# Swaps in a minibinder against a 2Fe-2S domain protein

The target was a 2Fe-2S iron-sulfur cluster binding domain-containing protein from Pseudomonadota.

Target sequence: MPNVTFSSPLLSHPVTIFTADEESSNVLALAEAHRIPLPHVCGRGECGDCMIDVLTLSGKLLGSILTEKEKARLSAAGKMTPEDIRLAEAKDIAPRYRLACQFVPRYEDVLVKFSGRPGDA

Starting minibinder: SREQLRLIRRYEREFEREFNKFLEQMIRADDEEFLREFLRFQRSFRGLFQRFRALADQVDPETFKREFFRLLREERRRFERLRREFRRKHNQ

Folding the sequences together gives this model.
């Protein structure tokens, strides 16, 4: 199961969560369960408050789902460009920014950075 | 045994504290290549401690202690090499 490391100015040190084998959780749910102060409002990919900066080991999506709703919200925030979308769809290249409520790490450990300001990874 | 599990947990926590300090330095440097290398090391290290928990049930306490400390020394050397490589790249 993938480990998720959180880094933020709101944390005194990085926190690594060792996910359970039994369940895949999105990054927001994982943060809430472990009292990581990740900004959020809707939890449904609509508001964009839970925006995060993600480093993956491979730089690849590896089957991570990127819905039209998430792409639209990230694009509206200026955090996902048409080039980012093209590379993700054509070459499986992971975009840098995701919404924590929509991102489920599945196959590799990730580093998640957030600023603590809603919508500003 | 309970004592062996307590020993495992103690050293795992000590290494986690060291790892957090070094990870903060790497994040501040914004070096994605080094961050990826460290995440791989961290996973390997966690896997070692899972094996120690399994081993604690399978071997006598003296054999457990010998292998535990031998492998910990090897992992500390790997960590120190990684730390030195980072400093060389960023402090030259």
């Amino acid at each position: 199961m993938p480990n998720v490391t959180f880094s933020s100015p709101l944390l005194s040190h990085p926190v690594t969560i060792f996910t359970a084998d039994e369940e895949s959780s999105n990054v927001l749910a994982l943060a809430e369960a472990h009292r990581i102060p990740l900004p959020h409002v809707c939890g449904r990919g609509e508001c964009g408050d839970c925006m995060i900066d993600v480093l993956t080991l491979s730089g690849k999506l590896l089957g991570s789902i990127l819905t039209e709703k998430e792409k639209a919200r990230l694009s509206a925030a200026g955090k996902m460009t048409p080039e980012d979308i093209r590379l993700a769809e054509a070459k499986d290249i992971a975009p840098r920014y995701r919404l924590a409520c929509q991102f489920v790490p599945r196959y590799e450990d990730v580093l998640v950075k957030f600023s603590g300001r809603p919508g500003d990874a | 045994s309970r004592e062996q599990l307590r020993l495992i947990r103690r050293y795992e926590r000590e290494f986690e504290r060291e790892f957090n300090k070094f990870l903060e330095q790497m994040i501040r440097a914004d070096d994605e290549e080094f961050l990826r290398e460290f995440l791989r090391f961290q996973r390997s290290f966690r896997g070692l401690f899972q094996r120690f928990r399994a081993l604690a049930d399978q071997v006598d306490p003296e054999t457990f202690k010998r292998e535990f400390f031998r492998l910990l020394r090897e992992e500390r050397r790997r960590f120190e090499r990684l730390r030195r490589e980072f400093r060389r790249k960023h402090n030259q």

All structures and binding effects here were computed predictions, not laboratory measurements.

## 1. Arg46Asn

Were the binder to take on Arg46Asn, the predicted result would be essentially no change in binding. Both side chains lay against target Phe18 from the binder's second helix, so that contact apparently needed neither arginine's length nor its charge. The starting design remained the incumbent.

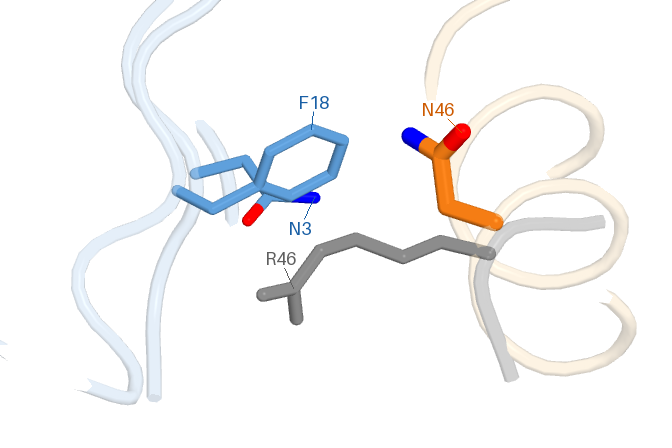
Arg46Asn near target Asn3 and Phe18, with the old side chain gray, the new one orange and target residues blue. Dashes in these pictures mark polar contacts in a single prediction; the description keeps to bonds found in a majority of the models.

## 2. Glu32Trp + Leu35Phe + Arg36Tyr

The predicted effect of Glu32Trp + Leu35Phe + Arg36Tyr was weaker binding. All three original residues touched target Leu55. Binder Leu35 also met target Leu111, while binder Arg36 lay along target Leu57 and hydrogen-bonded to the backbone of Thr56 and Leu57. The mutant could not be placed reliably. Three aromatic rings may have crowded this patch, though no single swap could be blamed.

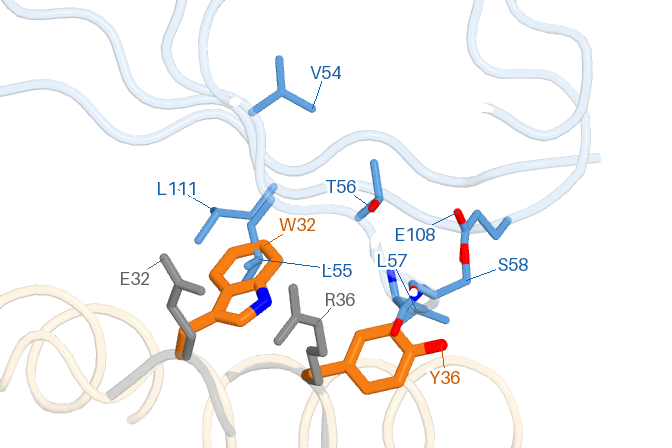
Arg36Tyr and Glu32Trp laid onto the earlier design's pose, near target Leu55, Thr56, Leu57 and Leu111.

## 3. Asn20Asp + Ile27Leu + Glu32Lys

Mutant Asn20Asp + Ile27Leu + Glu32Lys behaved in the model as a severely compromised binder. In the first helix, Asn20 had grazed target His13 and Pro14, and Ile27 had rested on target Leu111; Glu32 had met target Leu55. With no dependable placement, the altered charges could not be separated from the reshaped hydrophobic contact.

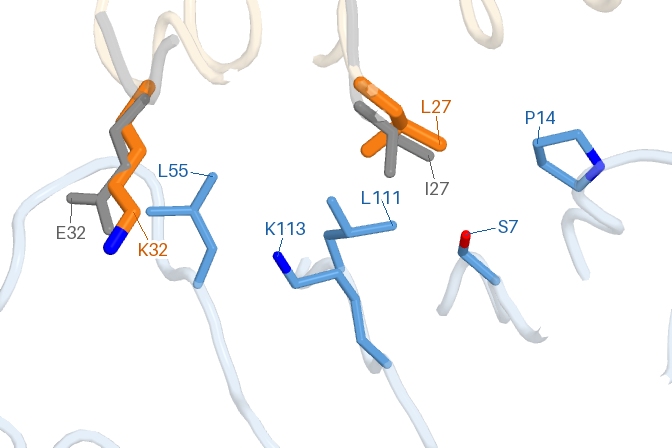
Ile27Leu and Glu32Lys near target Pro14, Leu55, Leu111 and Lys113.

## 4. Glu24Tyr + Ile27Asp + Arg43Tyr

From what the model said, Glu24Tyr + Ile27Asp + Arg43Tyr likely diminished binding sharply. Binder Glu24 had touched target His13 and Pro14, and binder Arg43 had formed a salt bridge with target Asp109 and a hydrogen bond to the Met1 backbone. The mutant's position was uncertain. Removing that charge pair, or putting a carboxylate beside greasy target Leu111, could have contributed.

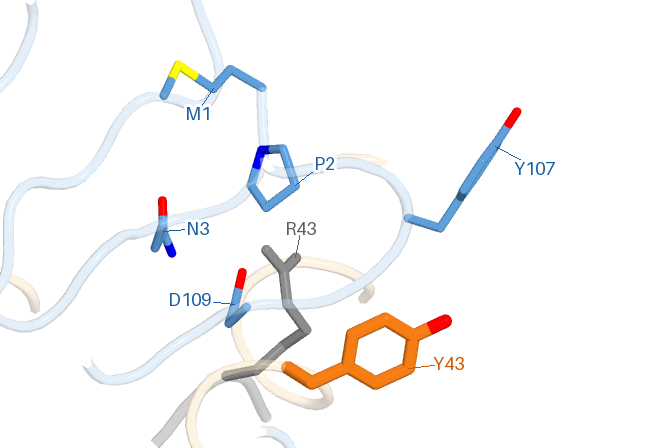
Arg43Tyr near target Met1, Asn3 and Asp109.

## 5. Arg40Gly

With Arg40Gly, the expected result was a loss of binding. Binder Arg40 had leaned on target Leu57; glycine hardly reached it, and neighboring binder Leu39 lost hold of it too. Arginine's aliphatic stem probably helped cover this leucine, and glycine may also have loosened the second helix.

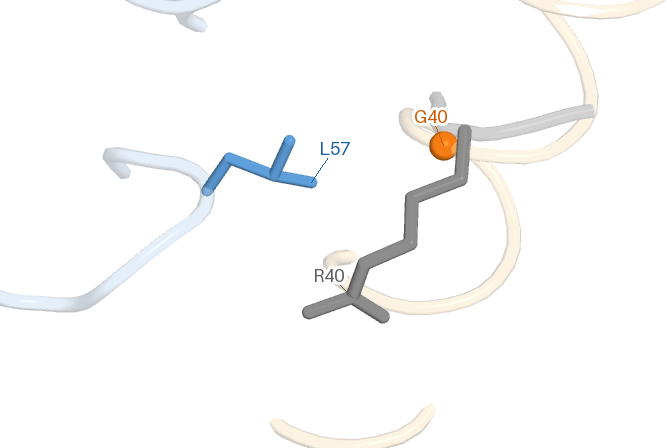
Arg40Gly beside target Leu57.

## 6. Leu23Glu + Glu32Ile + Leu35Gln

The modelled effect of Leu23Glu + Glu32Ile + Leu35Gln was much weaker binding, with no trustworthy arrangement of the complex. Binder Leu23 had covered target Pro14, and binder Leu35 had spanned target Leu55 and Leu111. Making both polar plausibly cost more than isoleucine could offer beside Leu55, but the swaps were not tested separately.

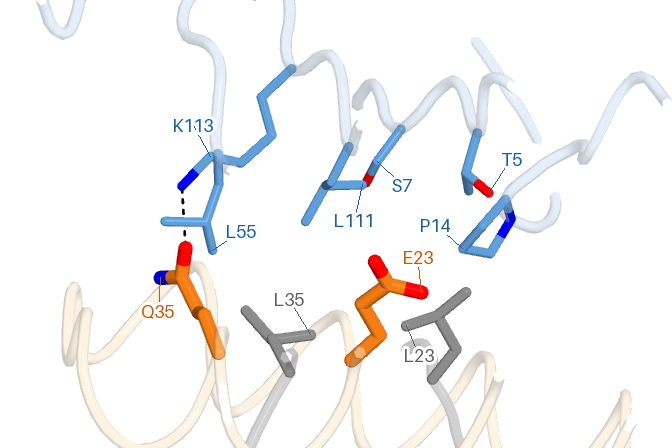
Leu35Gln and Leu23Glu near target Pro14, Leu55 and Leu111.

## 7. Gln42Thr

Mutant Gln42Thr was predicted to be a badly compromised binder. Gln42, in the second helix, had hydrogen-bonded to Thr16 on a target strand, and the mutant found no reliable fit. Threonine can also hydrogen-bond, but its short, branched side chain may have presented its polar group poorly.

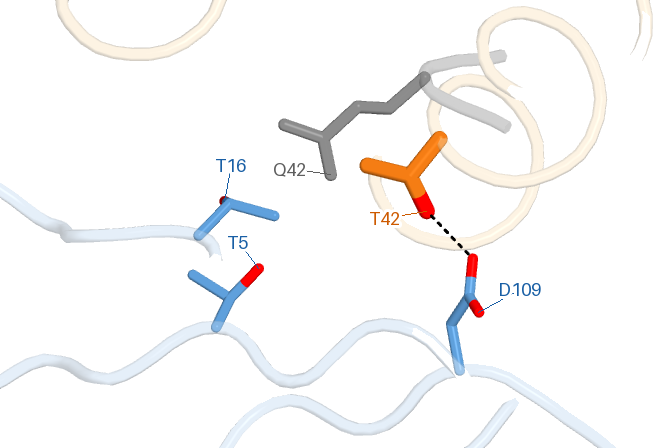
Gln42Thr near target Thr5, Thr16 and Asp109.

## 8. Gln42Asn

According to the model, Gln42Asn likely enhanced binding, and this mutant became the incumbent. The hydrogen bond to target Thr16 gave way to light contact with Thr5 and Thr16. Binder Leu39 gained target Val110, while binder Arg43 lay less closely against target Asp109. Keeping the amide that threonine lacked, on a shorter stem than glutamine's, perhaps let the helix settle better, although the contacts did not fully explain the gain.

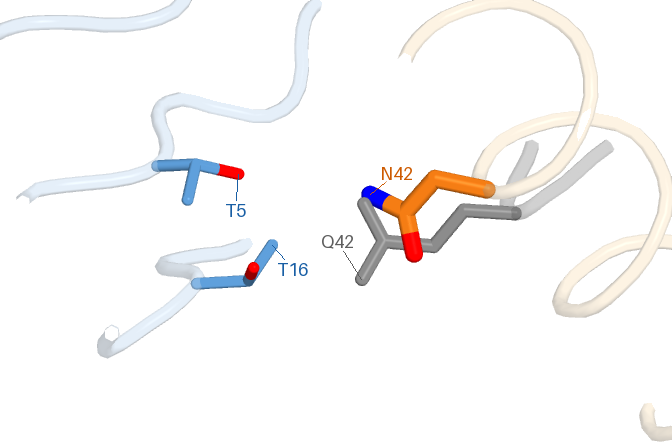
Gln42Asn beside target Thr5 and Thr16.

## 9. Leu39Trp

Were the incumbent to take on Leu39Trp, the predicted result would be a loss of binding. Binder Leu39 had touched target Leu57 and Val110; tryptophan added Leu55, Thr56, Asp109 and Leu111, but the binder shifted. Its Asn20 moved to target Thr16 and Phe18, and its Ile27 reached Pro14, while its Leu23 left Pro14 and its Leu35 left Leu111. The large ring seemingly gained contacts by displacing useful ones.

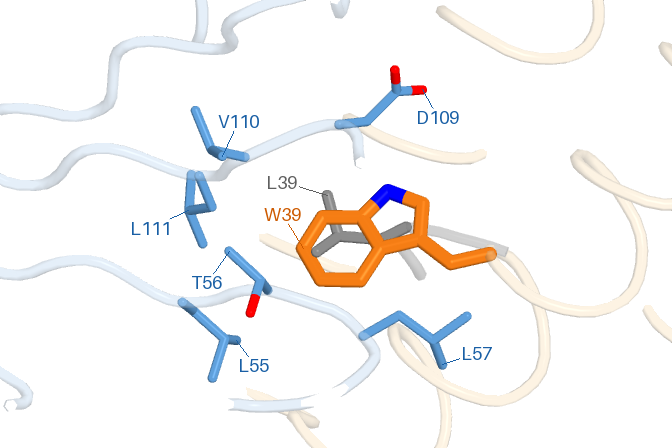
Leu39Trp among target Leu55, Thr56, Leu57, Asp109, Val110 and Leu111.

## 10. Asp30Asn

The likely effect of Asp30Asn was binding that was neither stronger nor weaker. Asp30, in a binder loop, had formed salt bridges with target Arg96 and Lys113, whereas neutral asparagine only brushed Lys113. Those charge pairs apparently contributed little, perhaps because water competed for them. The incumbent kept aspartate.

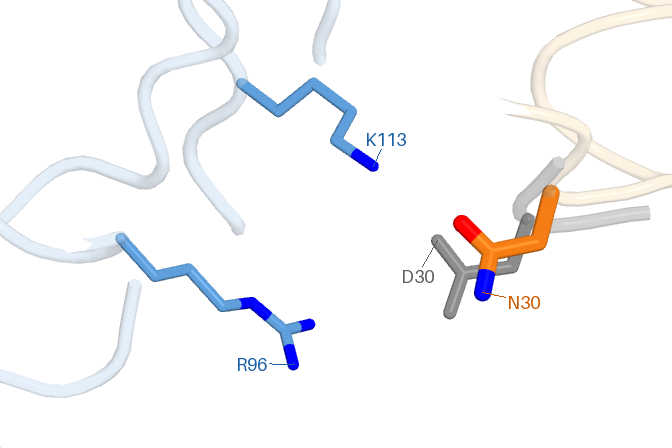
Asp30Asn beside target Arg96 and Lys113.

## 11. Arg78Ala

Mutant Arg78Ala behaved in the prediction much like the incumbent and was not kept. Neither side chain at this position in the binder's third helix made lasting contact with the target.

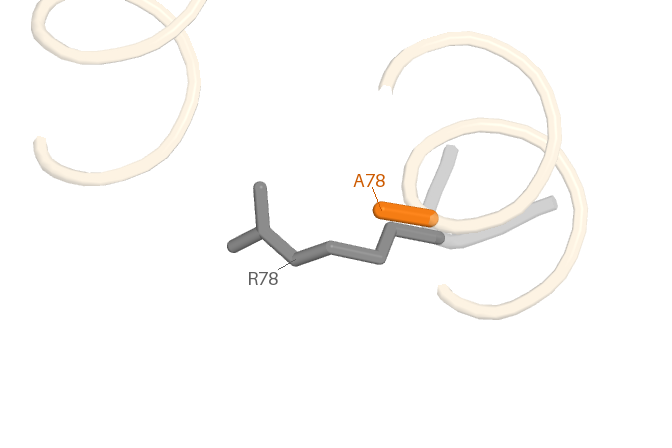
Arg78Ala, with no target residue close enough to draw.

## 12. Leu39Ile

By the model's account, Leu39Ile likely had little effect on binding. Isoleucine retained target Leu57 and traded Val110 for Leu55 and Asp109, while binder Asn42 gained hydrogen bonds to target Thr5 and Thr16. The site seemed to accept a leucine-sized hydrophobe more readily than tryptophan. Leucine stayed.

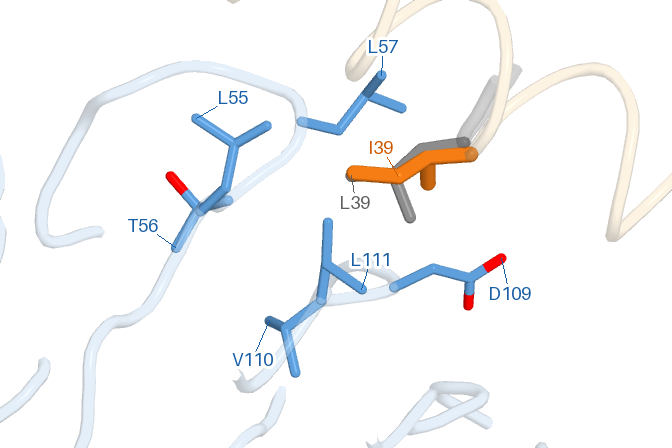
Leu39Ile near target Leu55, Leu57, Asp109 and Val110.

## 13. Phe19Ala + Leu71Asp + Glu85Ala

With Phe19Ala + Leu71Asp + Glu85Ala, the computed result was a large improvement in binding, and all three swaps entered the incumbent. Position 19 lay in the first helix and the others in the third, and none held steady contact with the target before or after. Elsewhere, binder Asn20 gained a hydrogen bond to the target's Pro14 backbone, binder Leu39 reached target Leu111, and binder Asn42 hydrogen-bonded to target Thr16. The helices may have settled differently against one another, but no individual swap could be credited.

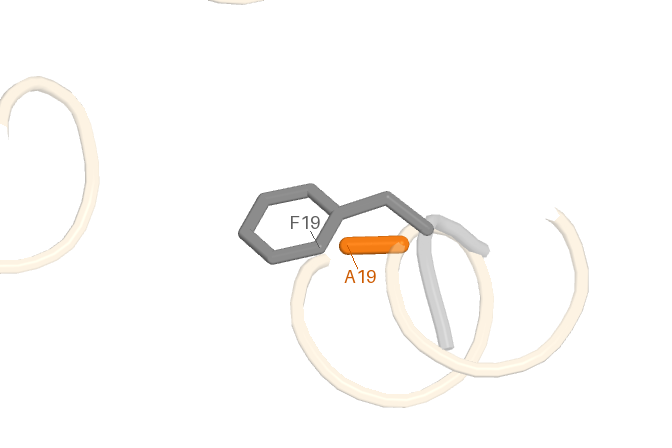
Phe19Ala, with no target residue close enough to draw.

## 14. Arg36Leu + Leu39Tyr + Arg43Lys

The predicted effect of Arg36Leu + Leu39Tyr + Arg43Lys was far weaker binding, and the mutant's placement was unreliable. Leucine could not reproduce binder Arg36's hydrogen bonds to the target backbone at Thr56 and Leu57. Tyrosine added bulk where binder Leu39 had met target Val110 and Leu111, and lysine changed the group paired with target Asp109. Their separate costs remained unknown.

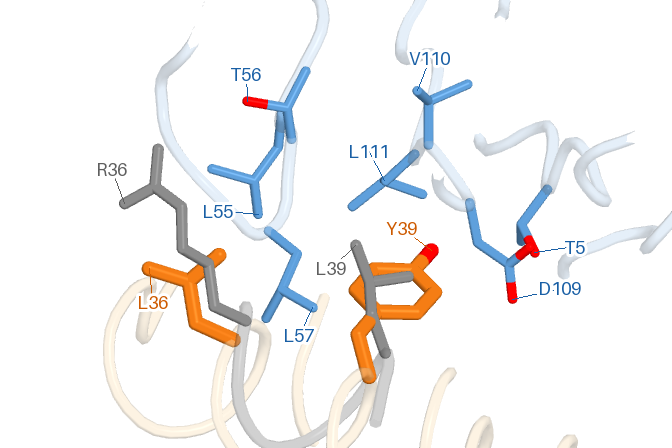
Arg36Leu and Leu39Tyr near target Thr56, Leu57, Val110 and Leu111.

## 15. Ala54Lys

Mutant Ala54Lys was modelled as roughly equivalent to the incumbent, so alanine stayed. This site in the binder's second helix formed no persistent target contact with either residue, which probably left the added charge without a partner.

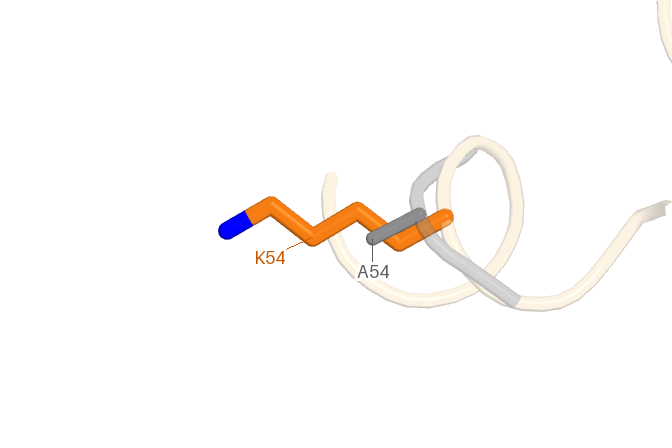
Ala54Lys, with no target residue close enough to draw.

## 16. Arg43His

From the prediction, Arg43His likely left binding about unchanged. Histidine touched and hydrogen-bonded to target Asp109 but gave up the salt bridge and the bond to the Met1 backbone. Binder Leu39 also lost target Leu111, and binder Asn42 lost its bond to target Thr16. A polar partner for Asp109 apparently sufficed. The incumbent kept arginine.

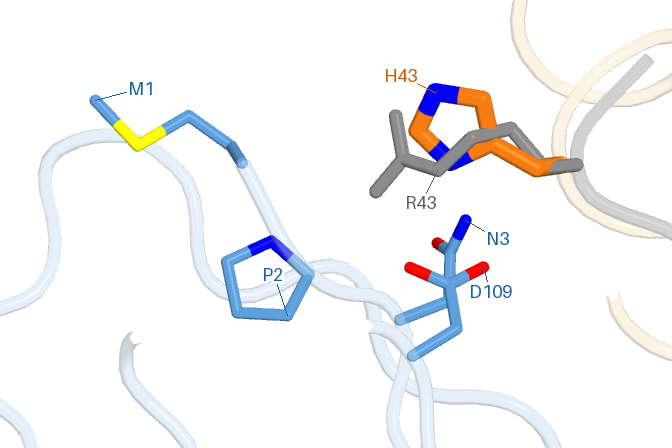
Arg43His near target Met1, Asn3 and Asp109.

## The best design

The best design carried Phe19Ala + Gln42Asn + Leu71Asp + Glu85Ala. It was predicted to bind far better than the start, with a confidently modelled interface.

Final minibinder: SREQLRLIRRYEREFEREANKFLEQMIRADDEEFLREFLRFNRSFRGLFQRFRALADQVDPETFKREFFRDLREERRRFERLRRAFRRKHNQ

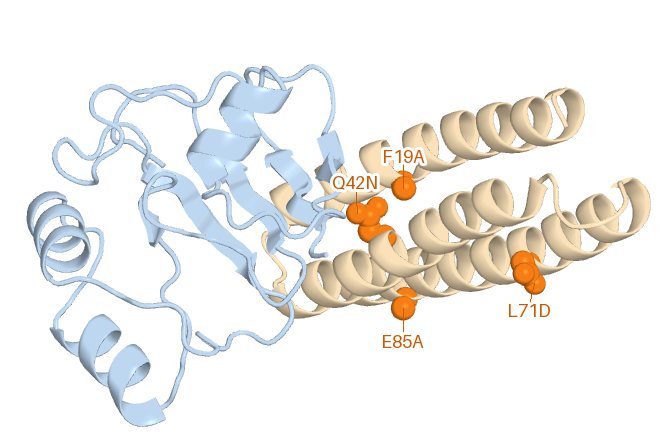
The final complex, with the target pale blue, the binder pale orange and side chains differing from the start as orange spheres.

## What the target wants from a binder

The predictions favored moderately sized hydrophobic side chains at binder positions 23, 27, 35 and 39, covering target Pro14, Leu55, Val110 and Leu111. Around them, the best design used binder Arg36 to bond to the target's Thr56 and Leu57 backbone, and Arg40 to cover Leu57. Support for positions 23, 27, 35 and 36 came only from contacts and combined swaps.

Asparagine was favored at binder position 42, facing target Thr5 and Thr16, and binder Asn20 bonded to the target's Pro14 backbone. Position 43 accepted arginine or histidine opposite target Asp109, while positions 30 and 46 did not need their charges. Swaps away from the interface also mattered, at least in combination.

The predictions argued against tryptophan at binder position 39, glycine at 40 and threonine at 42. More tentatively, they disfavored clustered aromatics beside target Leu55 and polar replacements for the binder's hydrophobic contact residues.